# Side-chain changes in a minibinder against a large polyvalent protein associated domain-containing protein

The target is a large polyvalent protein associated domain-containing protein, or possibly one domain of it. The binding site spans several strands and their adjoining loops, where charged and polar side chains surround an exposed methionine and tyrosine.

Target sequence: MTPRKEIFIKVKEALNSIPQIELVDFFRGQFSNGKEHYPNCYTAALIRINNIAYDTMTQSNQEGETSIDVILYCKDGWMDQHNQTADPDHGFMEIDLQDAIVEALQFLKGEQFKPLQQTEDDTEDINHEGIMSFKSSFTTRVYRKIKPKYTKRSISLTS

The binder is a helical protein of 80 residues.

Starting sequence: GLSFASRYDDYRDLMRRLREAVRAFFRNGRDEDLYREIKEIIRQLRDEFDGLPFLDDLYDTLWRKDGDDAEREALRILDQ

Here is the predicted structure of the unmutated complex.
Amino acid sequence: MTPRKEIFIKVKEALNSIPQIELVDFFRGQFSNGKEHYPNCYTAALIRINNIAYDTMTQSNQEGETSIDVILYCKDGWMDQHNQTADPDHGFMEIDLQDAIVEALQFLKGEQFKPLQQTEDDTEDINHEGIMSFKSSFTTRVYRKIKPKYTKRSISLTS
Amino acid sequence: GLSFASRYDDYRDLMRRLREAVRAFFRNGRDEDLYREIKEIIRQLRDEFDGLPFLDDLYDTLWRKDGDDAEREALRILDQ
Repeated sequence: MTPRKEIFIKVKEALNSIPQIELVDFFRGQFSNGKEHYPNCYTAALIRINNIAYDTMTQSNQEGETSIDVILYCKDGWMDQHNQTADPDHGFMEIDLQDAIVEALQFLKGEQFKPLQQTEDDTEDINHEGIMSFKSSFTTRVYRKIKPKYTKRSISLTS
Repeated sequence: GLSFASRYDDYRDLMRRLREAVRAFFRNGRDEDLYREIKEIIRQLRDEFDGLPFLDDLYDTLWRKDGDDAEREALRILDQ
């Protein structure tokens, strides 16, 4: 299993423990091609695992760093907040949900990645139409063991 | 000749530094600066010398194992 796959599985499992999140999936540019491609649910957490640049450390071992973005989509929630005609506590539900995401993912670890550490708390402009969402970003180190493709030869040590 | 003797001295120096850094790493709570130093020494050994299979086992021990067993295994690998 690759580090990218393990990270996705572990993050998805952690986010699925949050009952208010209806959908957890890959971020695949759902917001770039019209509203028919938007998540068909009230709340979604979309996972984007960014570039992993590996350094070769030893013959069979590589180490890399990556960042993970969790993009929180809440249908109507964020845009509905803090109208003086609306429930004043409604807008806090999205921030509370973002806090739950951070609590679920901070220090999450696996066999091939070290504990996640949050690096960014930001908003995400989903489609250039002014629809804003929340983004939580995390960093980690990753490990990959590569089995060498080789012809076996005797090892000669001179000492 | 003299080139071989110079490389042997470089190897011994790197191995001494690596052993000291590994011991310090475990005894200082897996300090991140010491980990970075260990990685740099491993890179130098890999770049300057061929056929060092113990580096795979050492790196795997540093990444996957914890506690006093990890320190003992790492030092055992370096003493071979």

The binder meets the site with its second and third helices, and carries its contacts from Glu32 to Arg46 on the former and from Leu55 to Arg64 on the latter. Each candidate is made from, and compared with, the best design so far, called the incumbent. All structures and outcomes below are predictions from a structural model, plausible but untested by experiment. Residues belong to the binder unless identified as the target's.

## Asp13 to Glu

Changing Asp13 to Glu leaves the ranking about the same. Neither side chain at this first-helix position makes steady contact with the target, and the charge is conserved. The starting design remains the incumbent.

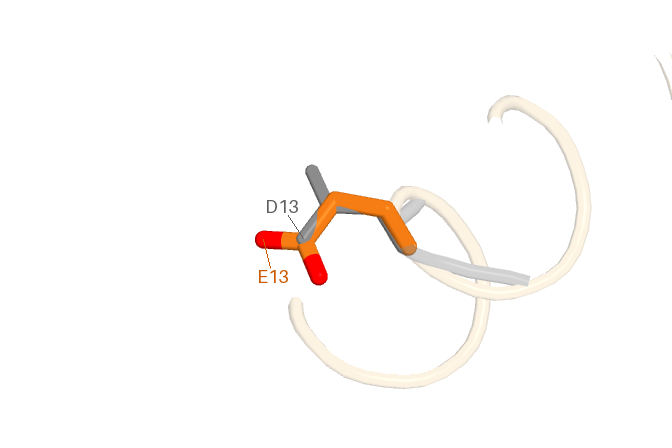
Asp13 to Glu, with no target residue near enough to draw; in the close-ups the old side chain is gray, the new one orange and target residues blue. These views use one predicted model apiece and draw its polar contacts as dashes; some don't hold up in repeat predictions, and the text doesn't count them.

## Tyr8 to Leu and Glu32 to Asp

The candidate combining Tyr8 to Leu with Glu32 to Asp ranks level with the incumbent and is not kept. Position 8, in the first helix, has no steady target contact either way. In the second helix, the shorter Asp32 loses the salt bridge that Glu32 makes with target Arg141, which suggests that this pairing contributes little.

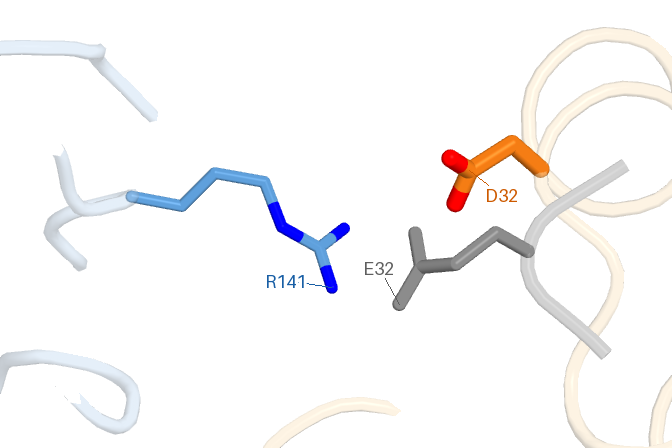
Glu32 to Asp, shown with target Arg141.

## Glu32 to Met

With Glu32 changed to Met, predicted affinity is essentially unchanged, and the incumbent stays. Methionine trades the salt bridge for packing against target Arg141. An exposed ion pair competes with water, which may be why this one is dispensable.

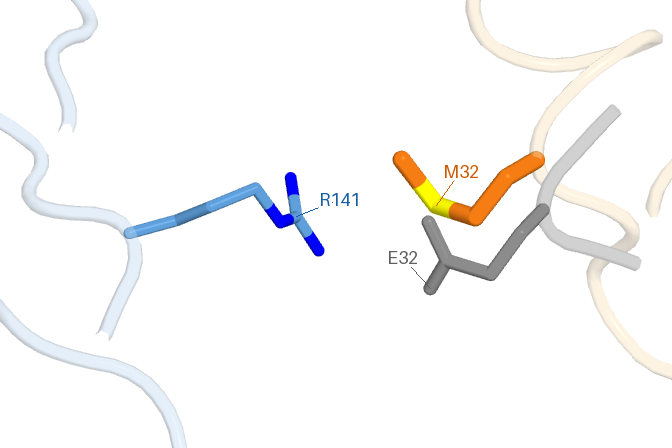
Glu32 to Met, shown with target Arg141.

## Tyr35 to Trp and Arg46 to Met

Changing Tyr35 to Trp and Arg46 to Met, both in the second helix, gives a candidate that outperforms the incumbent in silico and replaces it. Tyr35 hydrogen-bonds to target Glu63 and lies against target Arg141, whereas Trp35 only grazes them. Arg46 hydrogen-bonds to the backbone of target Thr56, whereas Met46 rests on target Thr58. Elsewhere, Asp60 gains packing on target Tyr143 and Arg43 loses its packing on target Met57. Added nonpolar contact may account for the gain, but neither change can be credited alone.

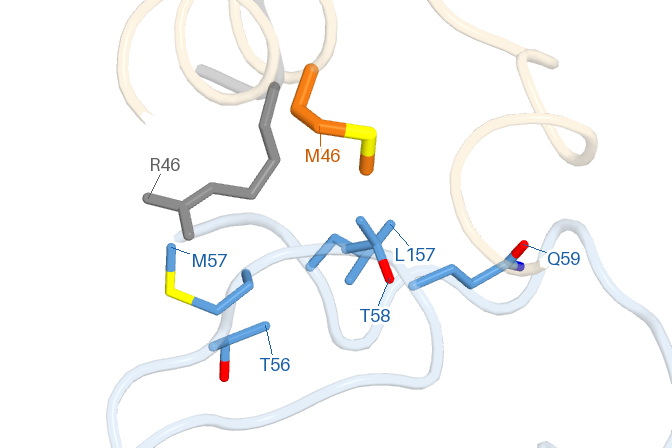
Arg46 to Met, shown with target Thr56, Met57, Thr58, Gln59 and Leu157.

## Trp63 to Ile

The change of Trp63 to Ile ranks worse and is discarded. From the third helix, the tryptophan spreads across target Glu63, Lys114, Arg141, Val142 and Tyr143 and hydrogen-bonds to the backbone of target Glu111. Isoleucine retains only the packing on target Tyr143 and a main-chain hydrogen bond to target Lys114. The pose shifts, Asp60 parts from target Tyr143, and Arg64 loses its salt bridge to target Glu111, suggesting that the large indole ring helps seat the whole helix.

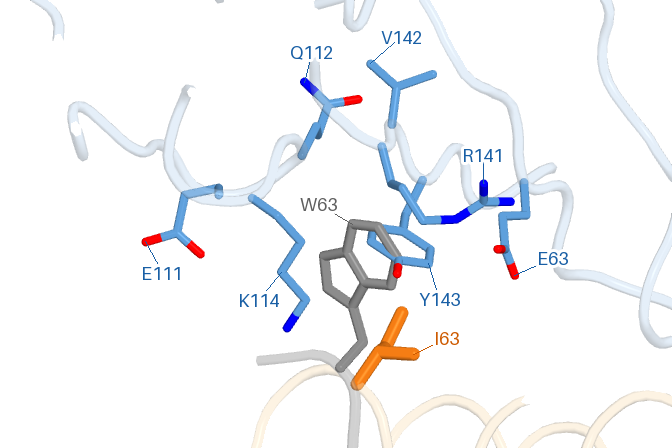
Trp63 to Ile, shown with target residues including Glu63, Lys114, Arg141, Val142 and Tyr143.

## Arg30 to Tyr and Trp63 to Asp

When Arg30 becomes Tyr and Trp63 becomes Asp, the candidate ranks far lower and is rejected. The model cannot place it confidently on the target. Arg30, in a loop, lies near the similarly charged target Lys114, so removing its charge seems unlikely to hurt. The more probable cause, though not isolated here, is that a small acid replaces a broad ring near target Glu63 and Glu111.

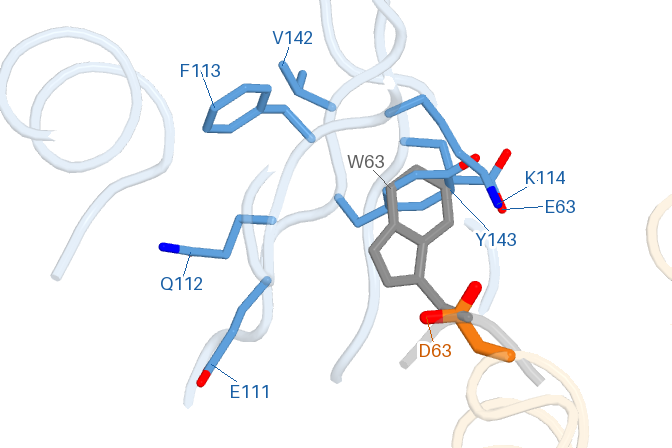
Trp63 to Asp, shown with target residues including Glu63, Glu111, Lys114 and Tyr143.

## Arg64 to Tyr

Changing Arg64 to Tyr yields a candidate predicted to bind far more weakly, so the incumbent stands. This third-helix arginine forms a salt bridge with target Glu111 while lying against target Tyr143. No reliable pose emerges with tyrosine, which presumably lacks both the charge and the flexibility for that dual role.

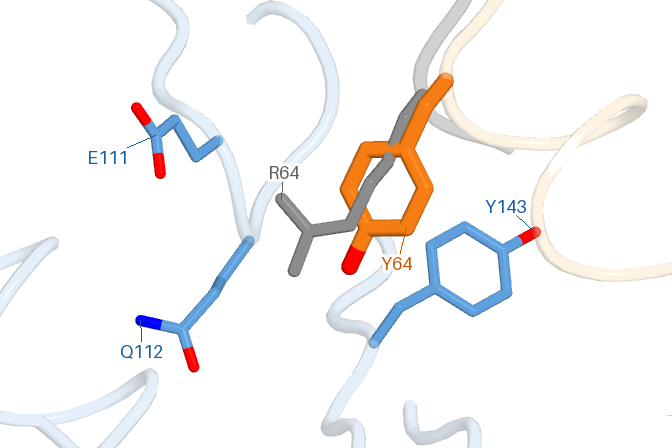
Arg64 to Tyr, shown with target Glu111, Gln112 and Tyr143.

## Asp56 to Glu

The candidate with Asp56 changed to Glu underperforms in silico and is set aside. Early in the third helix, Asp56 hydrogen-bonds to the side chains of target Thr58 and Ser60 and to the backbone of target Gln59 and Ser60. Of these bonds, glutamate keeps only that to the target Ser60 side chain. The extra methylene probably carries the carboxylate beyond the spot where the loop's donors converge.

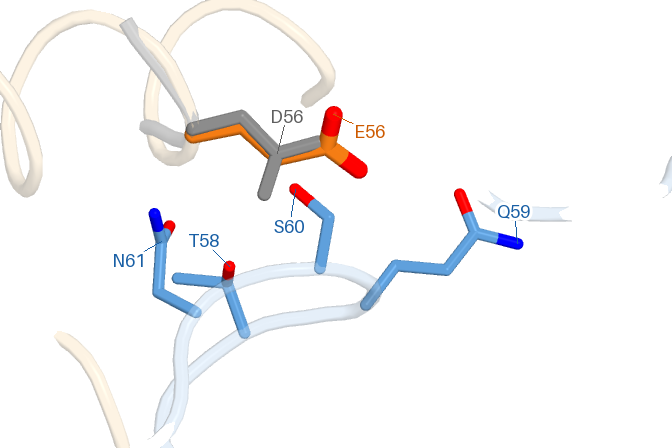
Asp56 to Glu, shown with target Thr58, Gln59, Ser60 and Asn61.

## Asp56 to Leu

With Asp56 changed to Leu, predicted affinity is far lower, and the change is dropped. The binding mode becomes uncertain. Leucine resembles aspartate in shape but cannot accept hydrogen bonds, so it would cover the target loop's donors without satisfying them. Together with the glutamate result, this suggests that both polarity and length matter.

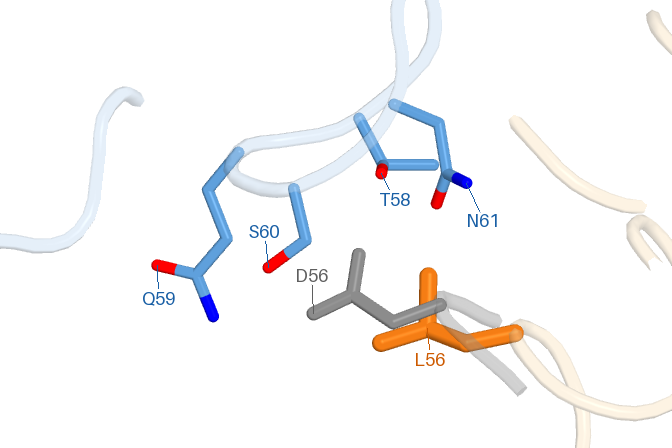
Asp56 to Leu, shown with target Thr58, Gln59, Ser60 and Asn61.

## Trp63 to Phe

Changing Trp63 to Phe ranks far worse, and tryptophan is retained. The model finds no dependable placement for this candidate. Phenylalanine is aromatic but lacks the indole's breadth and its hydrogen-bonding NH, either of which may be needed. The contacts do not explain why it fares worse than isoleucine.

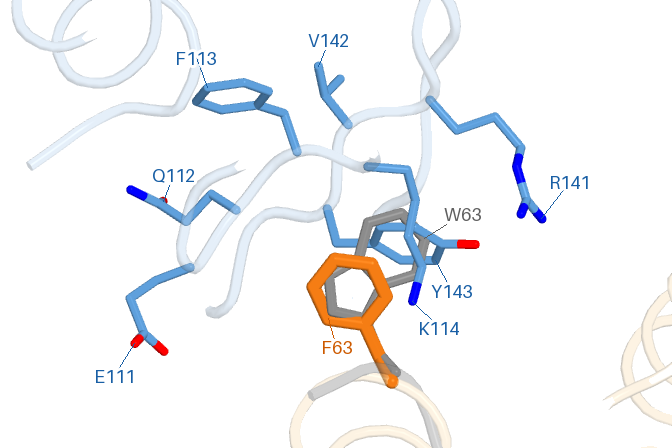
Trp63 to Phe, shown with target residues including Glu111, Phe113, Lys114, Val142 and Tyr143.

## Tyr59 to Phe

The candidate carrying Tyr59 to Phe is predicted to bind more tightly and becomes the incumbent. In the middle of the third helix's contact face, both rings pack against target Met57, Thr58, Asn61 and Tyr143. Removing the hydroxyl costs a hydrogen bond to target Glu63, but Trp35 and Trp63 now each donate one to that residue, and Trp35 also packs against it. The hydroxyl may have been obstructing a better arrangement around the carboxylate.

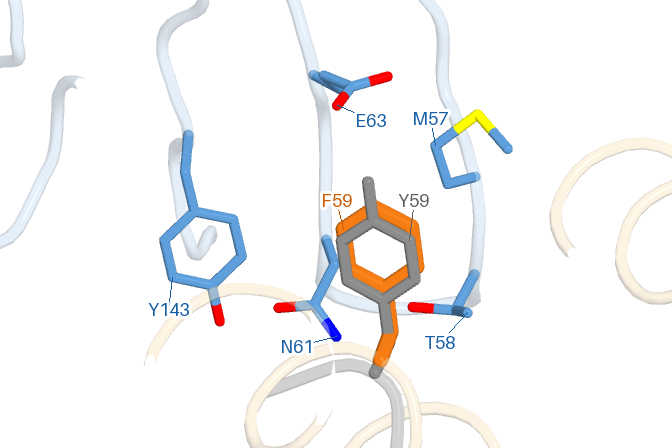
Tyr59 to Phe, shown with target Met57, Thr58, Asn61, Glu63 and Tyr143.

## Glu48 to Arg

Changing Glu48 to Arg makes no appreciable difference to the ranking and is not carried forward. Although it lies in the second helix, this position has no steady target contact with either residue, which probably explains why a charge reversal is tolerated.

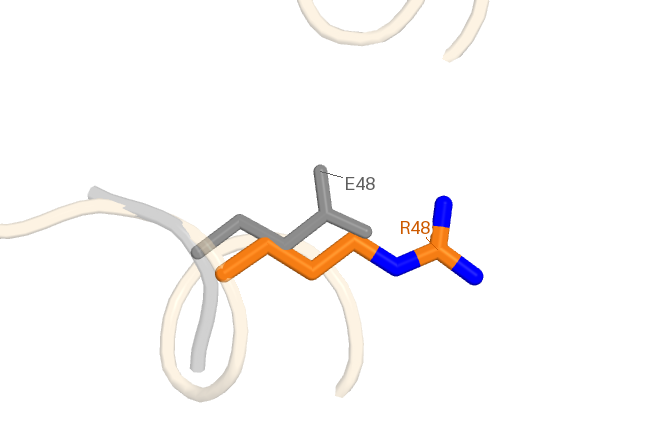
Glu48 to Arg, with no target residue near enough to draw.

## Phe59 to Met

With Phe59 changed to Met, the candidate ranks lower, so phenylalanine stays. Methionine still packs on target Met57, Thr58 and Asn61, but no longer on target Tyr143. A flat ring appears to span this patch better than a narrow, flexible chain.

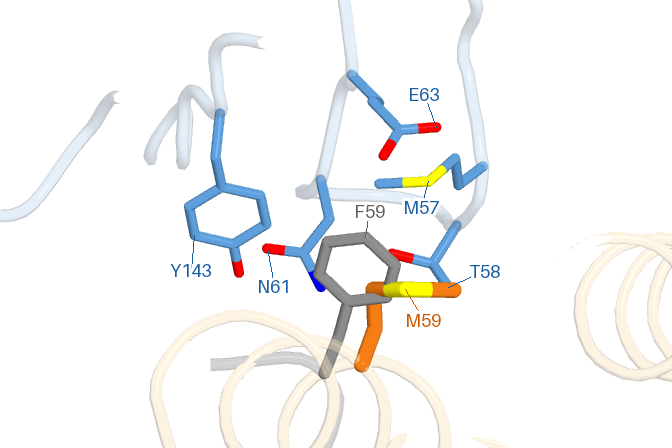
Phe59 to Met, shown with target Met57, Thr58, Asn61, Glu63 and Tyr143.

## Phe59 to Tyr and Arg64 to Lys

Returning Phe59 to Tyr while changing Arg64 to Lys underperforms the incumbent in silico, and neither change is kept. The hydroxyl regains its bond to target Glu63 as Trp35 loses hold of that residue, and Asp56 loses its main-chain bond to target Asn61. Lys64, despite its charge, makes only marginal contact with target Glu111 and Tyr143. Since tyrosine has already ranked below phenylalanine, the lysine's share of the loss is unclear.

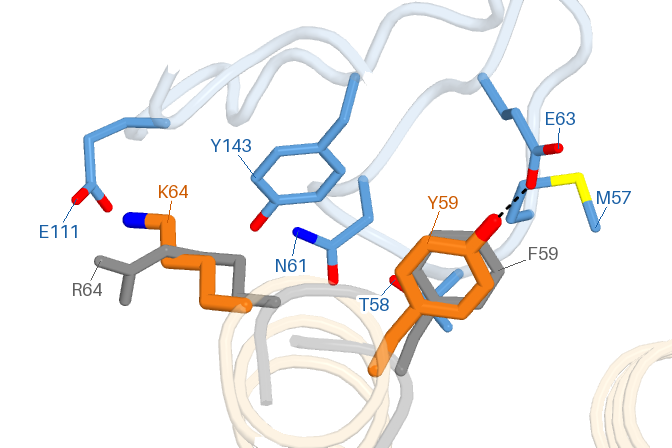
Phe59 to Tyr and Arg64 to Lys, shown with target residues including Met57, Glu63, Glu111 and Tyr143.

## Leu55 to Asn

The change of Leu55 to Asn gives a far lower predicted affinity and is rejected. Leu55, in the third helix, packs on target Thr58, which asparagine scarcely reaches. That loss seems too small to explain the drop. Leucine may also stabilize the binder itself, as it favors helices more than asparagine does.

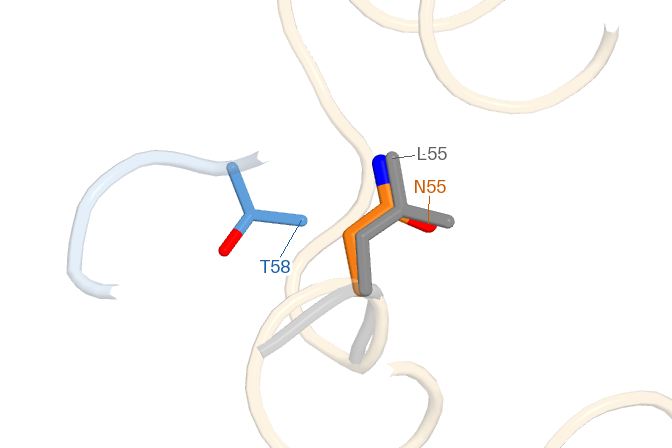
Leu55 to Asn, shown with target Thr58.

## Leu2 to Lys and Phe59 to Ile

Combining Leu2 to Lys with Phe59 to Ile ranks worse, leaving the incumbent in place. Position 2, in the N-terminal loop, has no steady target contact before or after. Ile59, like methionine, misses target Tyr143, and Asp56 also loses its bonds to the backbone of target Gln59 and Ser60. Loss of the ring is the likelier cause, although the changes are not tested separately.

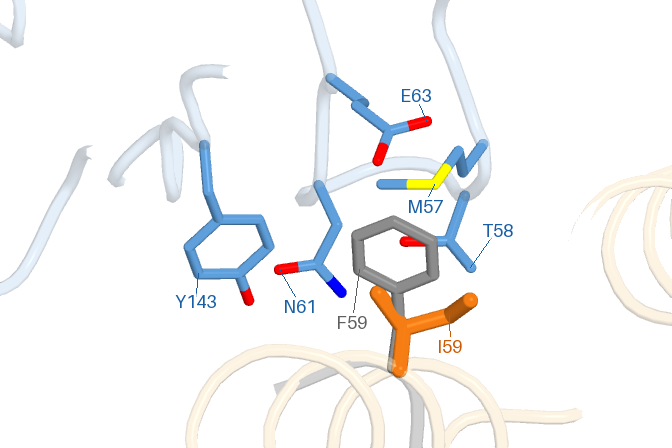
Phe59 to Ile, shown with target Met57, Thr58, Asn61, Glu63 and Tyr143.

## Lys39 to Glu and Met46 to Thr

The candidate with Lys39 changed to Glu and Met46 to Thr ranks far lower and is discarded. Its position on the target cannot be modelled with confidence. In the incumbent's second helix, Lys39 lies along target Met57 and forms a salt bridge with target Glu63, which glutamate would be expected to repel. The shorter Thr46 may also fall short of target Thr58. Either change, or both, could be responsible.

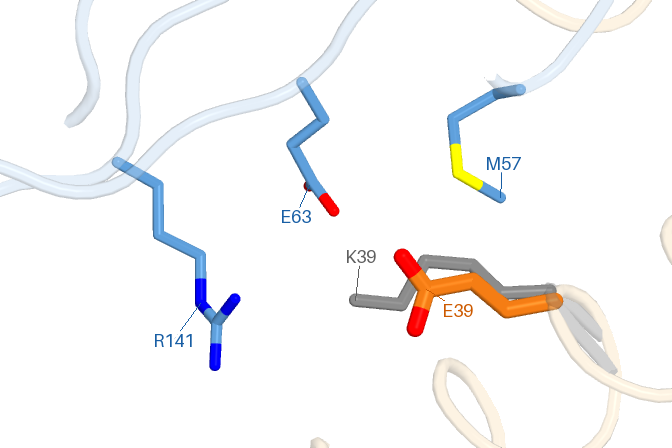
Lys39 to Glu, with the candidate overlaid on the incumbent's pose, shown with target Met57, Glu63 and Arg141.

## Asp60 to Glu

Changing Asp60 to Glu ranks higher, and this candidate becomes the incumbent. From the third helix, aspartate packs on and hydrogen-bonds to target Tyr143. Glutamate gives up the hydrogen bond, keeps the packing and forms a salt bridge with target Lys145. The same lengthening that is unfavorable at position 56 seems here to bring a new partner within reach.

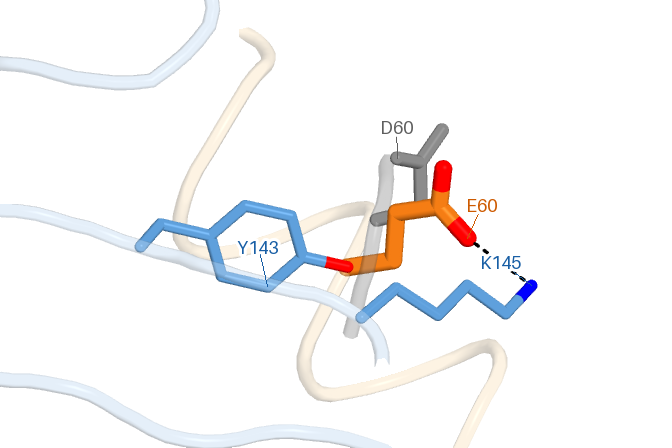
Asp60 to Glu, shown with target Tyr143 and Lys145.

## Trp35 to Arg and Arg43 to Lys

With Trp35 changed to Arg and Arg43 to Lys, the candidate is predicted to bind far more weakly and is not adopted. Lys43 preserves the arginine's salt bridge to target Asp55 and its packing on target Met57. Arg35 forms a salt bridge with target Glu63 and a hydrogen bond to target Tyr143, but presses against the positive target Arg141. New polar contacts appear elsewhere, while Leu55 leaves target Thr58 and Asp56 loses its bond to the backbone of target Gln59. Repulsion and disturbed packing may outweigh the gains, though neither change is isolated.

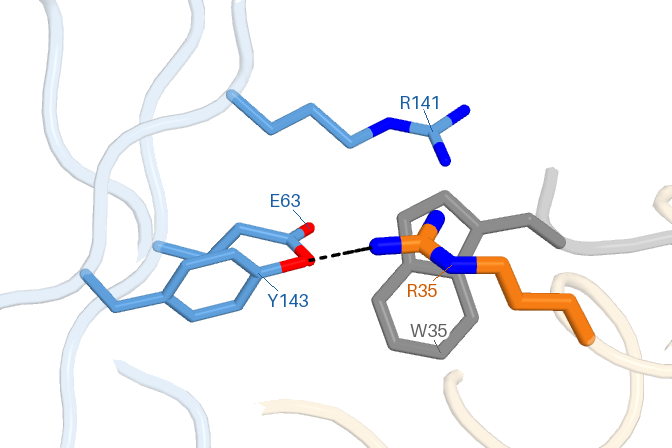
Trp35 to Arg, shown with target Glu63, Arg141 and Tyr143.

## What the target wants from a binder

The best design overall carries Tyr35 to Trp, Arg46 to Met, Tyr59 to Phe and Asp60 to Glu. It ranks far better than the starting design, and its interface is predicted with confidence.

Final sequence: GLSFASRYDDYRDLMRRLREAVRAFFRNGRDEDLWREIKEIIRQLMDEFDGLPFLDDLFETLWRKDGDDAEREALRILDQ

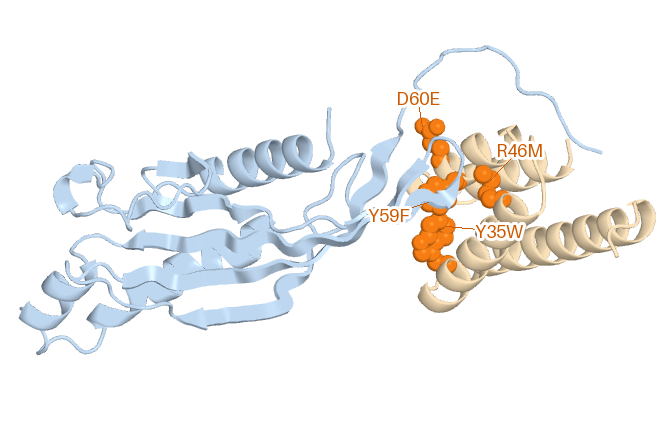
The whole final complex, with the target pale blue, the binder pale orange and side chains that differ from the start as orange spheres.

The predictions favor an interface carried by the third helix. Position 63 calls for tryptophan, covering the target from Gln112 to Lys114 and across Val142 and Tyr143. Position 59 favors an aromatic ring without a hydroxyl, spanning target Met57 and Tyr143. Around these, the model prefers leucine at 55 against target Thr58, a short aspartate at 56 for the target loop at Gln59 and Ser60, a longer glutamate at 60 for target Lys145, and arginine at 64 for target Glu111.

On the second helix the evidence comes largely from paired changes. It supports Trp35 and Lys39 beside target Glu63 and Met46 against target Thr58, while Arg43 pairs with target Asp55. Positions 13, 32 and 48 tolerate the changes tried.

The predictions argue against shrinking Trp63, replacing the ring at 59 with an aliphatic chain, lengthening Asp56 or making it nonpolar, putting a polar residue at 55, and removing the charge at 64. More tentatively, they disfavor an acid facing target Glu63 or an added positive charge against target Arg141.